Mutations in a minibinder against a PIN family toxin

The target is a putative bacterial toxin-antitoxin system toxin of the PIN family: MRTLVLDTNVLVSGILSEHGPPGWIVDLVMARELATAYDSRIIAEYRDVLARTELKLSPERVNRVLFAIQDAGVLVTPLPWPVALPDADDEPFLASAKAAGAPLVTGNLRHYPTASRCGVTVLSPRQFLETLRDRPGGQRGPGAGDMR

The starting binder is a 94-residue minibinder: SKEKKKLLKELEKLLKEFKKLNKKIKKGKDDAKKELKKVKKKMLKVLKKLAKVIEGSVVADILEDFVEMKGEDDIIYAEFMIDFSEKIIEILSN

In silico complex, binder last:
Amino acid sequence: MRTLVLDTNVLVSGILSEHGPPGWIVDLVMARELATAYDSRIIAEYRDVLARTELKLSPERVNRVLFAIQDAGVLVTPLPWPVALPDADDEPFLASAKAAGAPLVTGNLRHYPTASRCGVTVLSPRQFLETLRDRPGGQRGPGAGDMR
Amino acid sequence: SKEKKKLLKELEKLLKEFKKLNKKIKKGKDDAKKELKKVKKKMLKVLKKLAKVIEGSVVADILEDFVEMKGEDDIIYAEFMIDFSEKIIEILSN
């Protein structure tokens, strides 16, 4: 089972829109086919953002998503990040990805400049889904062209 | 706000046009792809303006991230664009 760190923007976009790569990733998390890695700061941010009333999300759906993240997920305790980021609030996502040995999946790669990634693989939602298609044992057949 | 409502009306108009073009592409009318990309760019500009008008909200942050998200397959990302735009209109209209 693949492990990833989800940037909040991917989680929220995937909940808001069932079509497209963020939505497909959230579906896999809900099905327990992907494991999320997170620290205490990340899960608190998910809870805070998803509870915002202007998003008009049902409390039942938010609770189901947060439960799925924690039920199949990996809680990590990362080390402090050694390089400054454009937004210091993004540090938990890189640090947790490093601690878990997992890619960080984000809708905005500009938040994570290449020089600040310190060996963490940072992917767009589409790029991440392509890695699932290309993995030995994770691919069910030669239908790989449809996800490009 | 009046500027928000103006931008939402513009987004609704562009979304209708985008849906028509997407239907043509699904029917094999590949020559509609250039116009779809033009309408997509206009929609992204409207979404960016909306983010500025509602700056400071969680919805503004979501809009900014969506505008920066890359999509290379216009058919796959066309459904994403439609679905996201409909949700944003729903959220911001009330």

Binder helices 3 and 4 form most of the starting interface. On helix 3, Val58 and Ile62 cover a largely hydrophobic patch that includes target Val12, Leu16 and Leu55, while Asp65 and Glu68 reach target Asn9, Asn108 and Arg110. On helix 4, Phe80 and Asp83 meet the target segment from Ser17 to Pro22, and Lys87, Glu90 and Ile91 lie near target Leu16 and Lys56.

All structures and binding outcomes are computed, and none has been tested experimentally. Mutations always refer to the binder, and each candidate is compared with the parent sequence, the best design up to that point.

(1) Here p.Lys87Arg/p.Glu90Gly is examined. Predicted binding is diminished. Arg87 keeps the contact with target Leu16 and adds a hydrogen bond to its backbone, while Gly90 retains the main-chain bond to target Lys56. The contacts do not explain the decline, although glycine may destabilize helix 4.

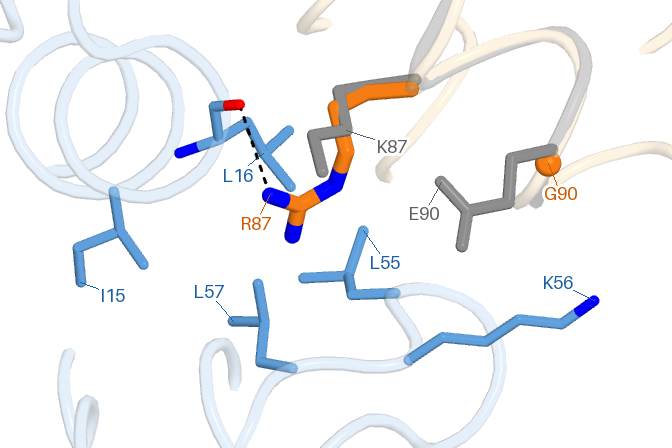
Close-up of p.Lys87Arg/p.Glu90Gly near target Leu16, Leu55 and Lys56, with old side chains in gray, new ones in orange and target residues in blue. Each close-up shows one of several predicted models, with close polar atoms joined by dashes; the discussion ignores those that don't recur across predictions.

(2) For p.Val58Gln/p.Asn94Trp, predicted affinity relative to the parent sequence falls. Gln58 forms hydrogen bonds along target Arg52, Thr53 and Glu54 but gives up the contact with target Leu55, and binder Asp65 loses its bond to target Asn9. Trp94, like the asparagine, only grazes target Lys56. The new polar contacts may be a poor exchange for hydrophobic packing.

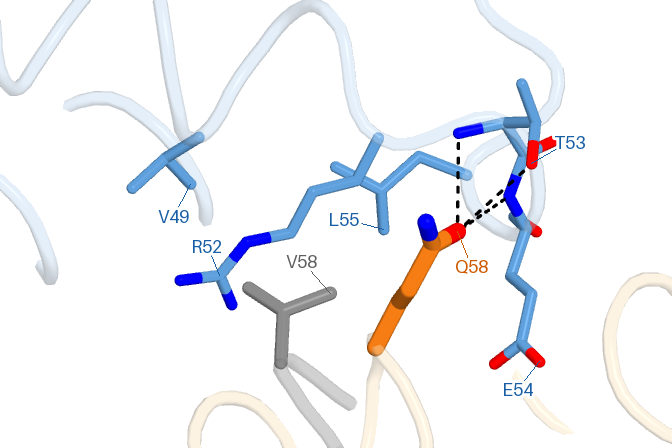
Close-up of p.Val58Gln with target Arg52, Thr53, Glu54 and Leu55.

(3) The p.Val58Lys/p.Ile91Tyr candidate is predicted to associate far less readily than the parent sequence. No reliable complex emerges, so its contacts are unknown. Both original residues rest against target Leu55, where a charge or a bulky ring could plausibly disrupt the fit.

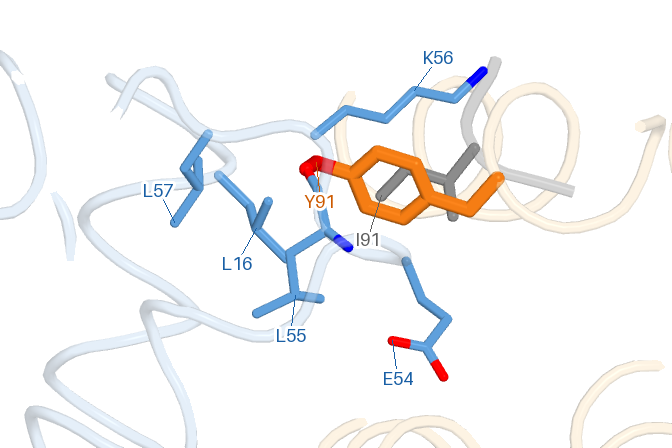
Close-up of p.Ile91Tyr with target Leu16, Leu55 and Lys56.

(4) The p.Val58Ile/p.Asp65Thr candidate is expected to bind about as well as the parent sequence. Ile58 keeps target Leu55 and trades target Arg52 and Glu54 for Val49. Thr65 leaves target Asn9, instead touching target Gly107 and hydrogen bonding to Asn108. These exchanges appear to balance, and the starting design remains the parent.

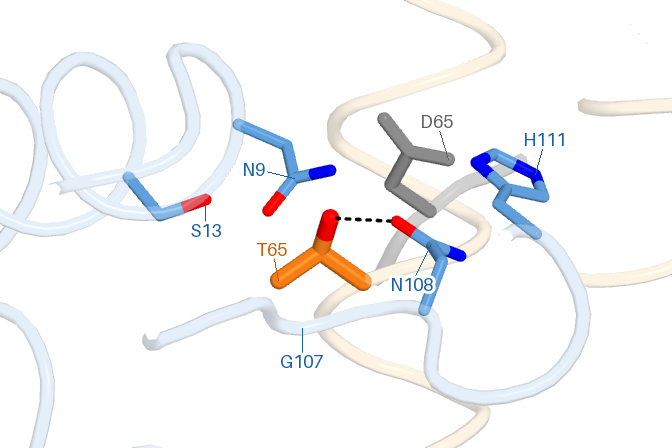
Close-up of p.Asp65Thr with target Asn9, Gly107 and Asn108.

(5) Next, p.Ile62Val/p.Glu68Gln is examined. Predicted binding is enhanced. Whereas Ile62 lies against target Val12 and Leu16, the shorter Val62 sits against target Asn9, Val12 and Ser13. Gln68 replaces the salt bridge to target Arg110 with a hydrogen bond. Valine may let helix 3 seat more closely, but the two effects cannot be separated. Both mutations enter the parent sequence.

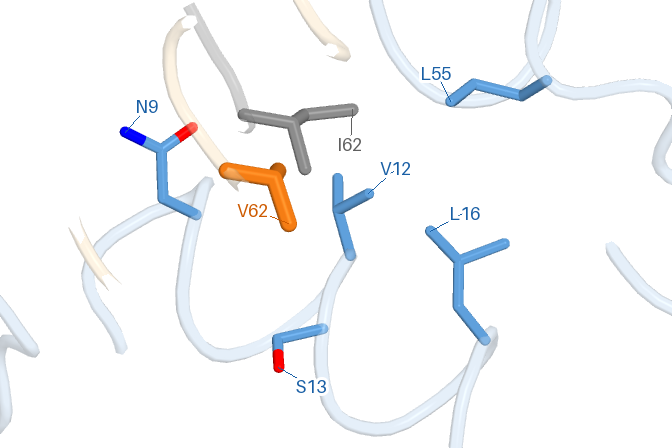
Close-up of p.Ile62Val with target Asn9, Val12, Ser13 and Leu16.

(6) For p.Val58Thr/p.Phe80Gln, computed affinity falls. Thr58 gains a hydrogen bond to target Arg52 but loses target Val49. Phe80 spans target Ser17 and His19 through Pro22, whereas Gln80 reaches only His19 and Gly20. Aromatic rings pack well against proline, so the uncovered prolines are a possible cost, as is the added polarity at position 58.

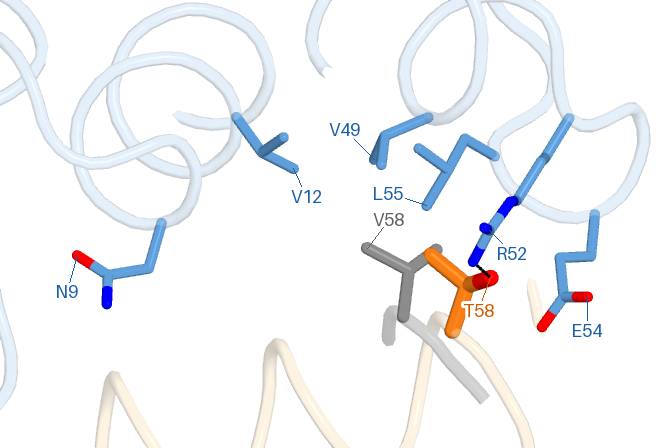
Close-up of p.Val58Thr with target Val49, Arg52, Glu54 and Leu55.

(7) The p.Gln68Asn/p.Glu72Met candidate is predicted to associate as readily as the parent sequence. The shorter Asn68 loses the bond to target Arg110 and only brushes target Asn108. Met72 settles against target Pro21, whereas Glu72 makes only marginal contact with target Arg126. The new packing may offset the lost bond, and neither mutation is kept.

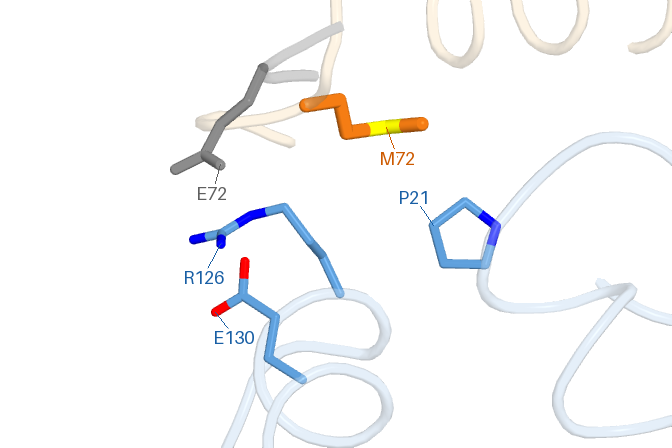
Close-up of p.Glu72Met with target Pro21, Arg126 and Glu130.

(8) The p.Phe80Trp/p.Phe84Ala candidate is expected to bind worse. Trp80 still covers target His19 through Pro22, but both mutated positions largely withdraw from target Ser17. Binder Asp83 also loses its bond to the backbone of target His19. A larger ring at position 80 apparently does not make up for the ring removed at 84.

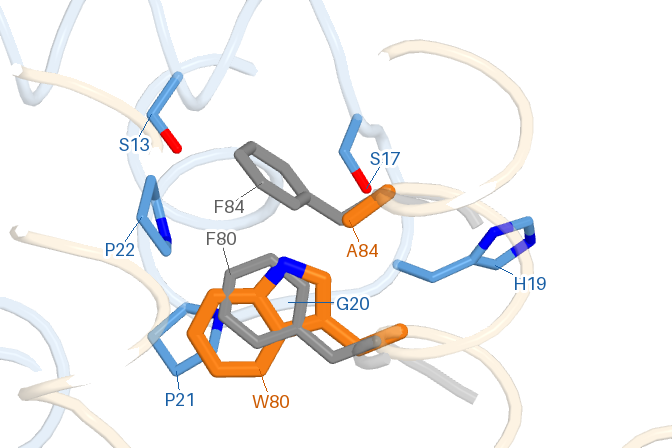
Close-up of p.Phe80Trp/p.Phe84Ala with target Ser17, His19, Pro21 and Pro22.

(9) Here p.Asp65Thr/p.Ile76Phe is examined. Modelled binding is diminished. Thr65 removes a close approach of like charges with target Asp7, but replaces the hydrogen bond to target Asn9 with simple packing. Phe76, at a position with no stable contact before, merely skims target Met147, and binder Val62 loses target Asn9 and Ser13. Because Thr65 also appears in the neutral candidate 4, the cost may come from Phe76 or the changed background.

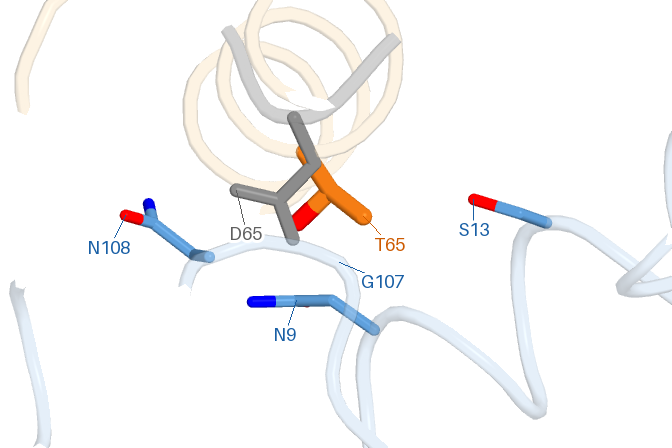
Close-up of p.Asp65Thr with target Asn9, Ser13, Gly107 and Asn108.

(10) For p.Glu79Val/p.Phe84Gly, predicted affinity falls sharply, and the complex cannot be modelled with confidence. In the parent sequence, Glu79 contacts target His19 and Phe84 contacts target Ser17. Valine and especially glycine are poorer helix formers, so helix 4 may be destabilized as well as losing those contacts.

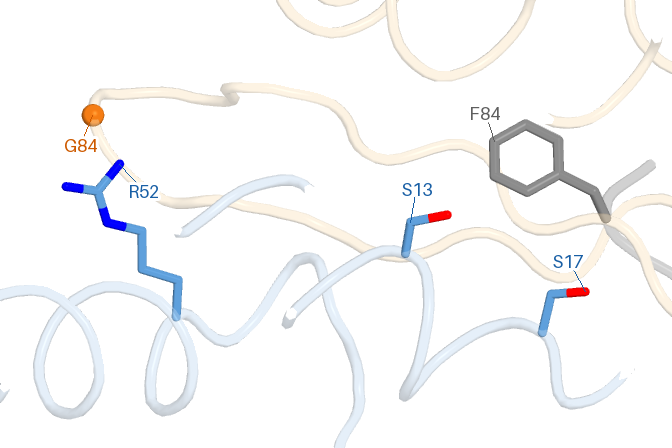
Close-up of p.Phe84Gly, laid onto the pose of the parent sequence, with target Ser13, Ser17 and Arg52.

(11) The p.Ser57Tyr/p.Val58Ala candidate is predicted to associate far less readily. Tyr57, like the serine, scarcely reaches target Glu54. Ala58 keeps the main-chain bond to that residue and touches target Arg52, but no longer packs against target Val49, Glu54 or Leu55. Alanine is probably too small for this patch, though the tyrosine may also contribute.

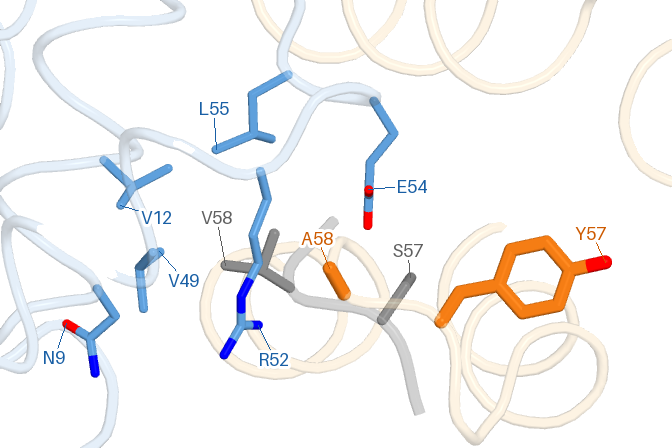
Close-up of p.Ser57Tyr/p.Val58Ala with target Val49, Arg52, Glu54 and Leu55.

(12) The p.Phe80Ile/p.Ile91Leu candidate is expected to bind about as well as the parent sequence. Ile80 loses target Ser17, Pro21 and Pro22. Leu91 keeps the isoleucine's contact with target Leu16 and extends its packing to target Leu55 and Lys56. A gain at one position may cancel a loss at the other, and the parent is unchanged.

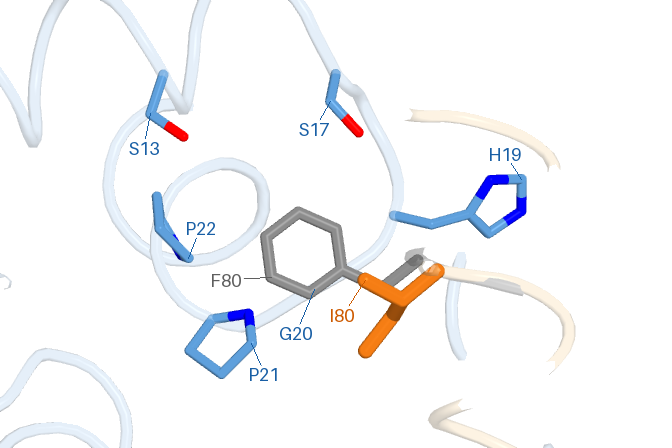
Close-up of p.Phe80Ile with target Ser17, His19, Gly20, Pro21 and Pro22.

(13) Next, p.Glu79Arg/p.Asp83Met is examined. Predicted binding is greatly diminished. Asp83 hydrogen bonds to target Ser17 and to the backbone of target Glu18 and His19, whereas Met83 only leans on His19. Arg79 has little of the glutamate's contact with that histidine. A short carboxylate is well suited to accepting bonds from a loop backbone, so its removal is the likeliest cause.

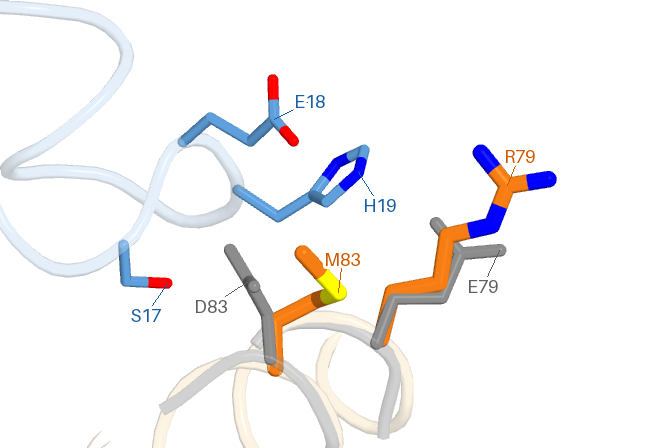
Close-up of p.Glu79Arg/p.Asp83Met with target Ser17, Glu18 and His19.

(14) For p.Val59Leu/p.Glu79Gln, computed affinity falls. Leu59 shifts its packing from target Glu54 to Leu55 and adds a main-chain bond to Glu54, while Gln79 keeps the contact with target His19. However, the unmutated binder Asp83 loses its bonds to target Ser17 and the Glu18 backbone, which may account for the decline.

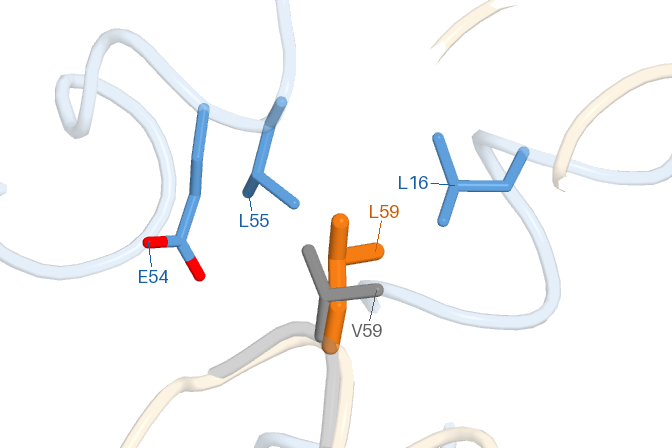
Close-up of p.Val59Leu with target Leu16, Glu54 and Leu55.

(15) The p.Ser57Thr/p.Ile91Leu candidate is predicted to associate more readily than the parent sequence. Thr57 remains at the fringe of target Glu54. Leu91 again adds target Leu55 and Lys56 to its contact with Leu16, this time with binder Phe80 intact. The broader packing of leucine is the likely benefit, although it is never tested alone. Both mutations are carried forward.

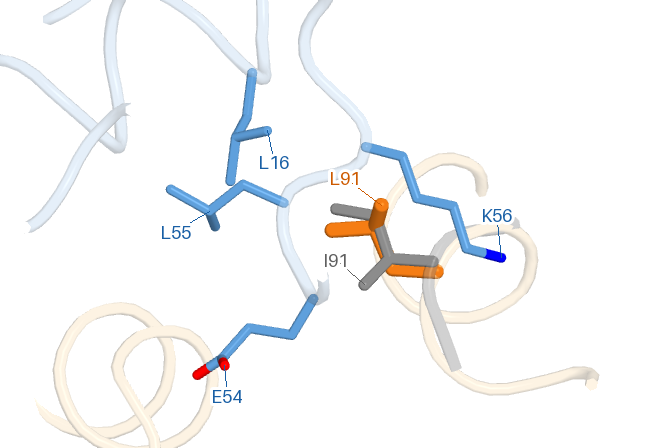
Close-up of p.Ile91Leu with target Leu16, Leu55 and Lys56.

(16) The p.Lys87Gln/p.Asn94Phe candidate is expected to bind worse. Gln87 largely loses the contact with target Leu16, presumably because it lacks the long aliphatic stem of lysine. Phe94 finds no stable partner, whereas the asparagine grazes target Lys56. A salt bridge gained between binder Glu72 and target Arg126 does not compensate.

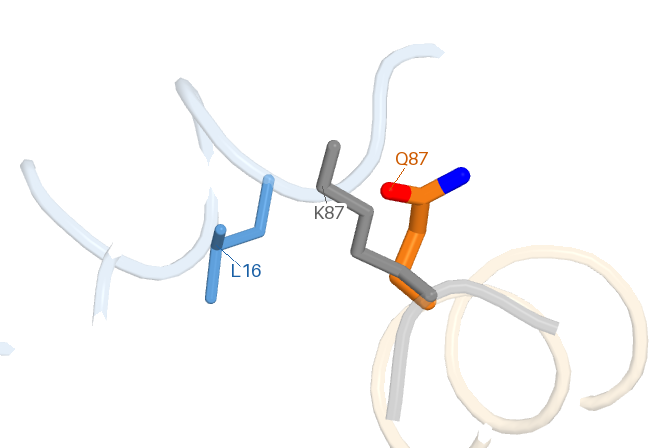
Close-up of p.Lys87Gln with target Leu16.

(17) Here p.Val58Leu/p.Asn94Asp is examined. Predicted binding is diminished. Leu58 keeps target Val49 and Leu55 and the main-chain bond to target Glu54, but loses the packing that valine now makes against target Val12, Arg52 and Glu54. Asp94 gains a salt bridge to target Lys56. This bridge at the chain end may be worth less than the fit of a branched valine.

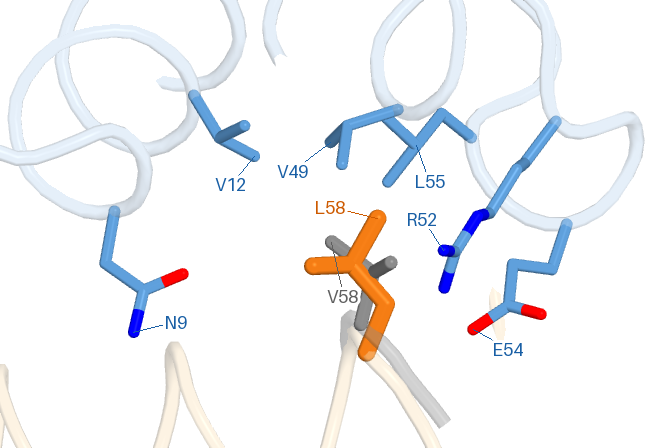
Close-up of p.Val58Leu with target Val12, Val49, Arg52, Glu54 and Leu55.

The best design is candidate 15, which carries p.Ser57Thr/p.Ile62Val/p.Glu68Gln/p.Ile91Leu. Its interface is modelled with confidence, and it is predicted to bind far better than the starting design.

Its sequence is: SKEKKKLLKELEKLLKEFKKLNKKIKKGKDDAKKELKKVKKKMLKVLKKLAKVIEGTVVADVLEDFVQMKGEDDIIYAEFMIDFSEKIIELLSN

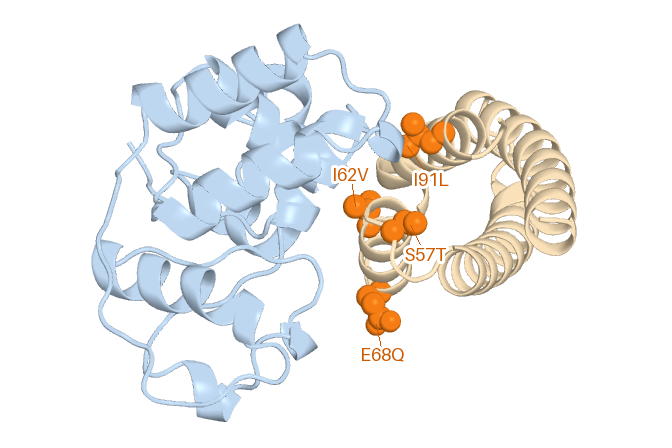
The whole final complex, with the target in pale blue, the binder in pale orange and side chains that differ from the start as orange spheres.

Because every candidate carries paired mutations, preferences at single positions are inferences. Around target Val12, Leu16, Val49 and Leu55, the predictions favor closely fitting aliphatic side chains on the binder: valine at 58 (with isoleucine apparently tolerated), valine at 62 and leucine at 91, with the stem of Lys87 alongside. Along target Ser17 to Pro22, they favor Asp83 to hydrogen bond with the loop and Phe80 to cover the prolines, supported by Glu79 and Phe84. Binder position 68 does not appear to need a charge.

The predictions disfavor polar, charged or very small residues at binder position 58, loss of the Asp83 hydrogen bonds, and glycine within helix 4. Aromatic residues at the peripheral positions 57, 76 and 94 show no benefit, and added hydrogen bonds or salt bridges generally do not repay a loss of central packing.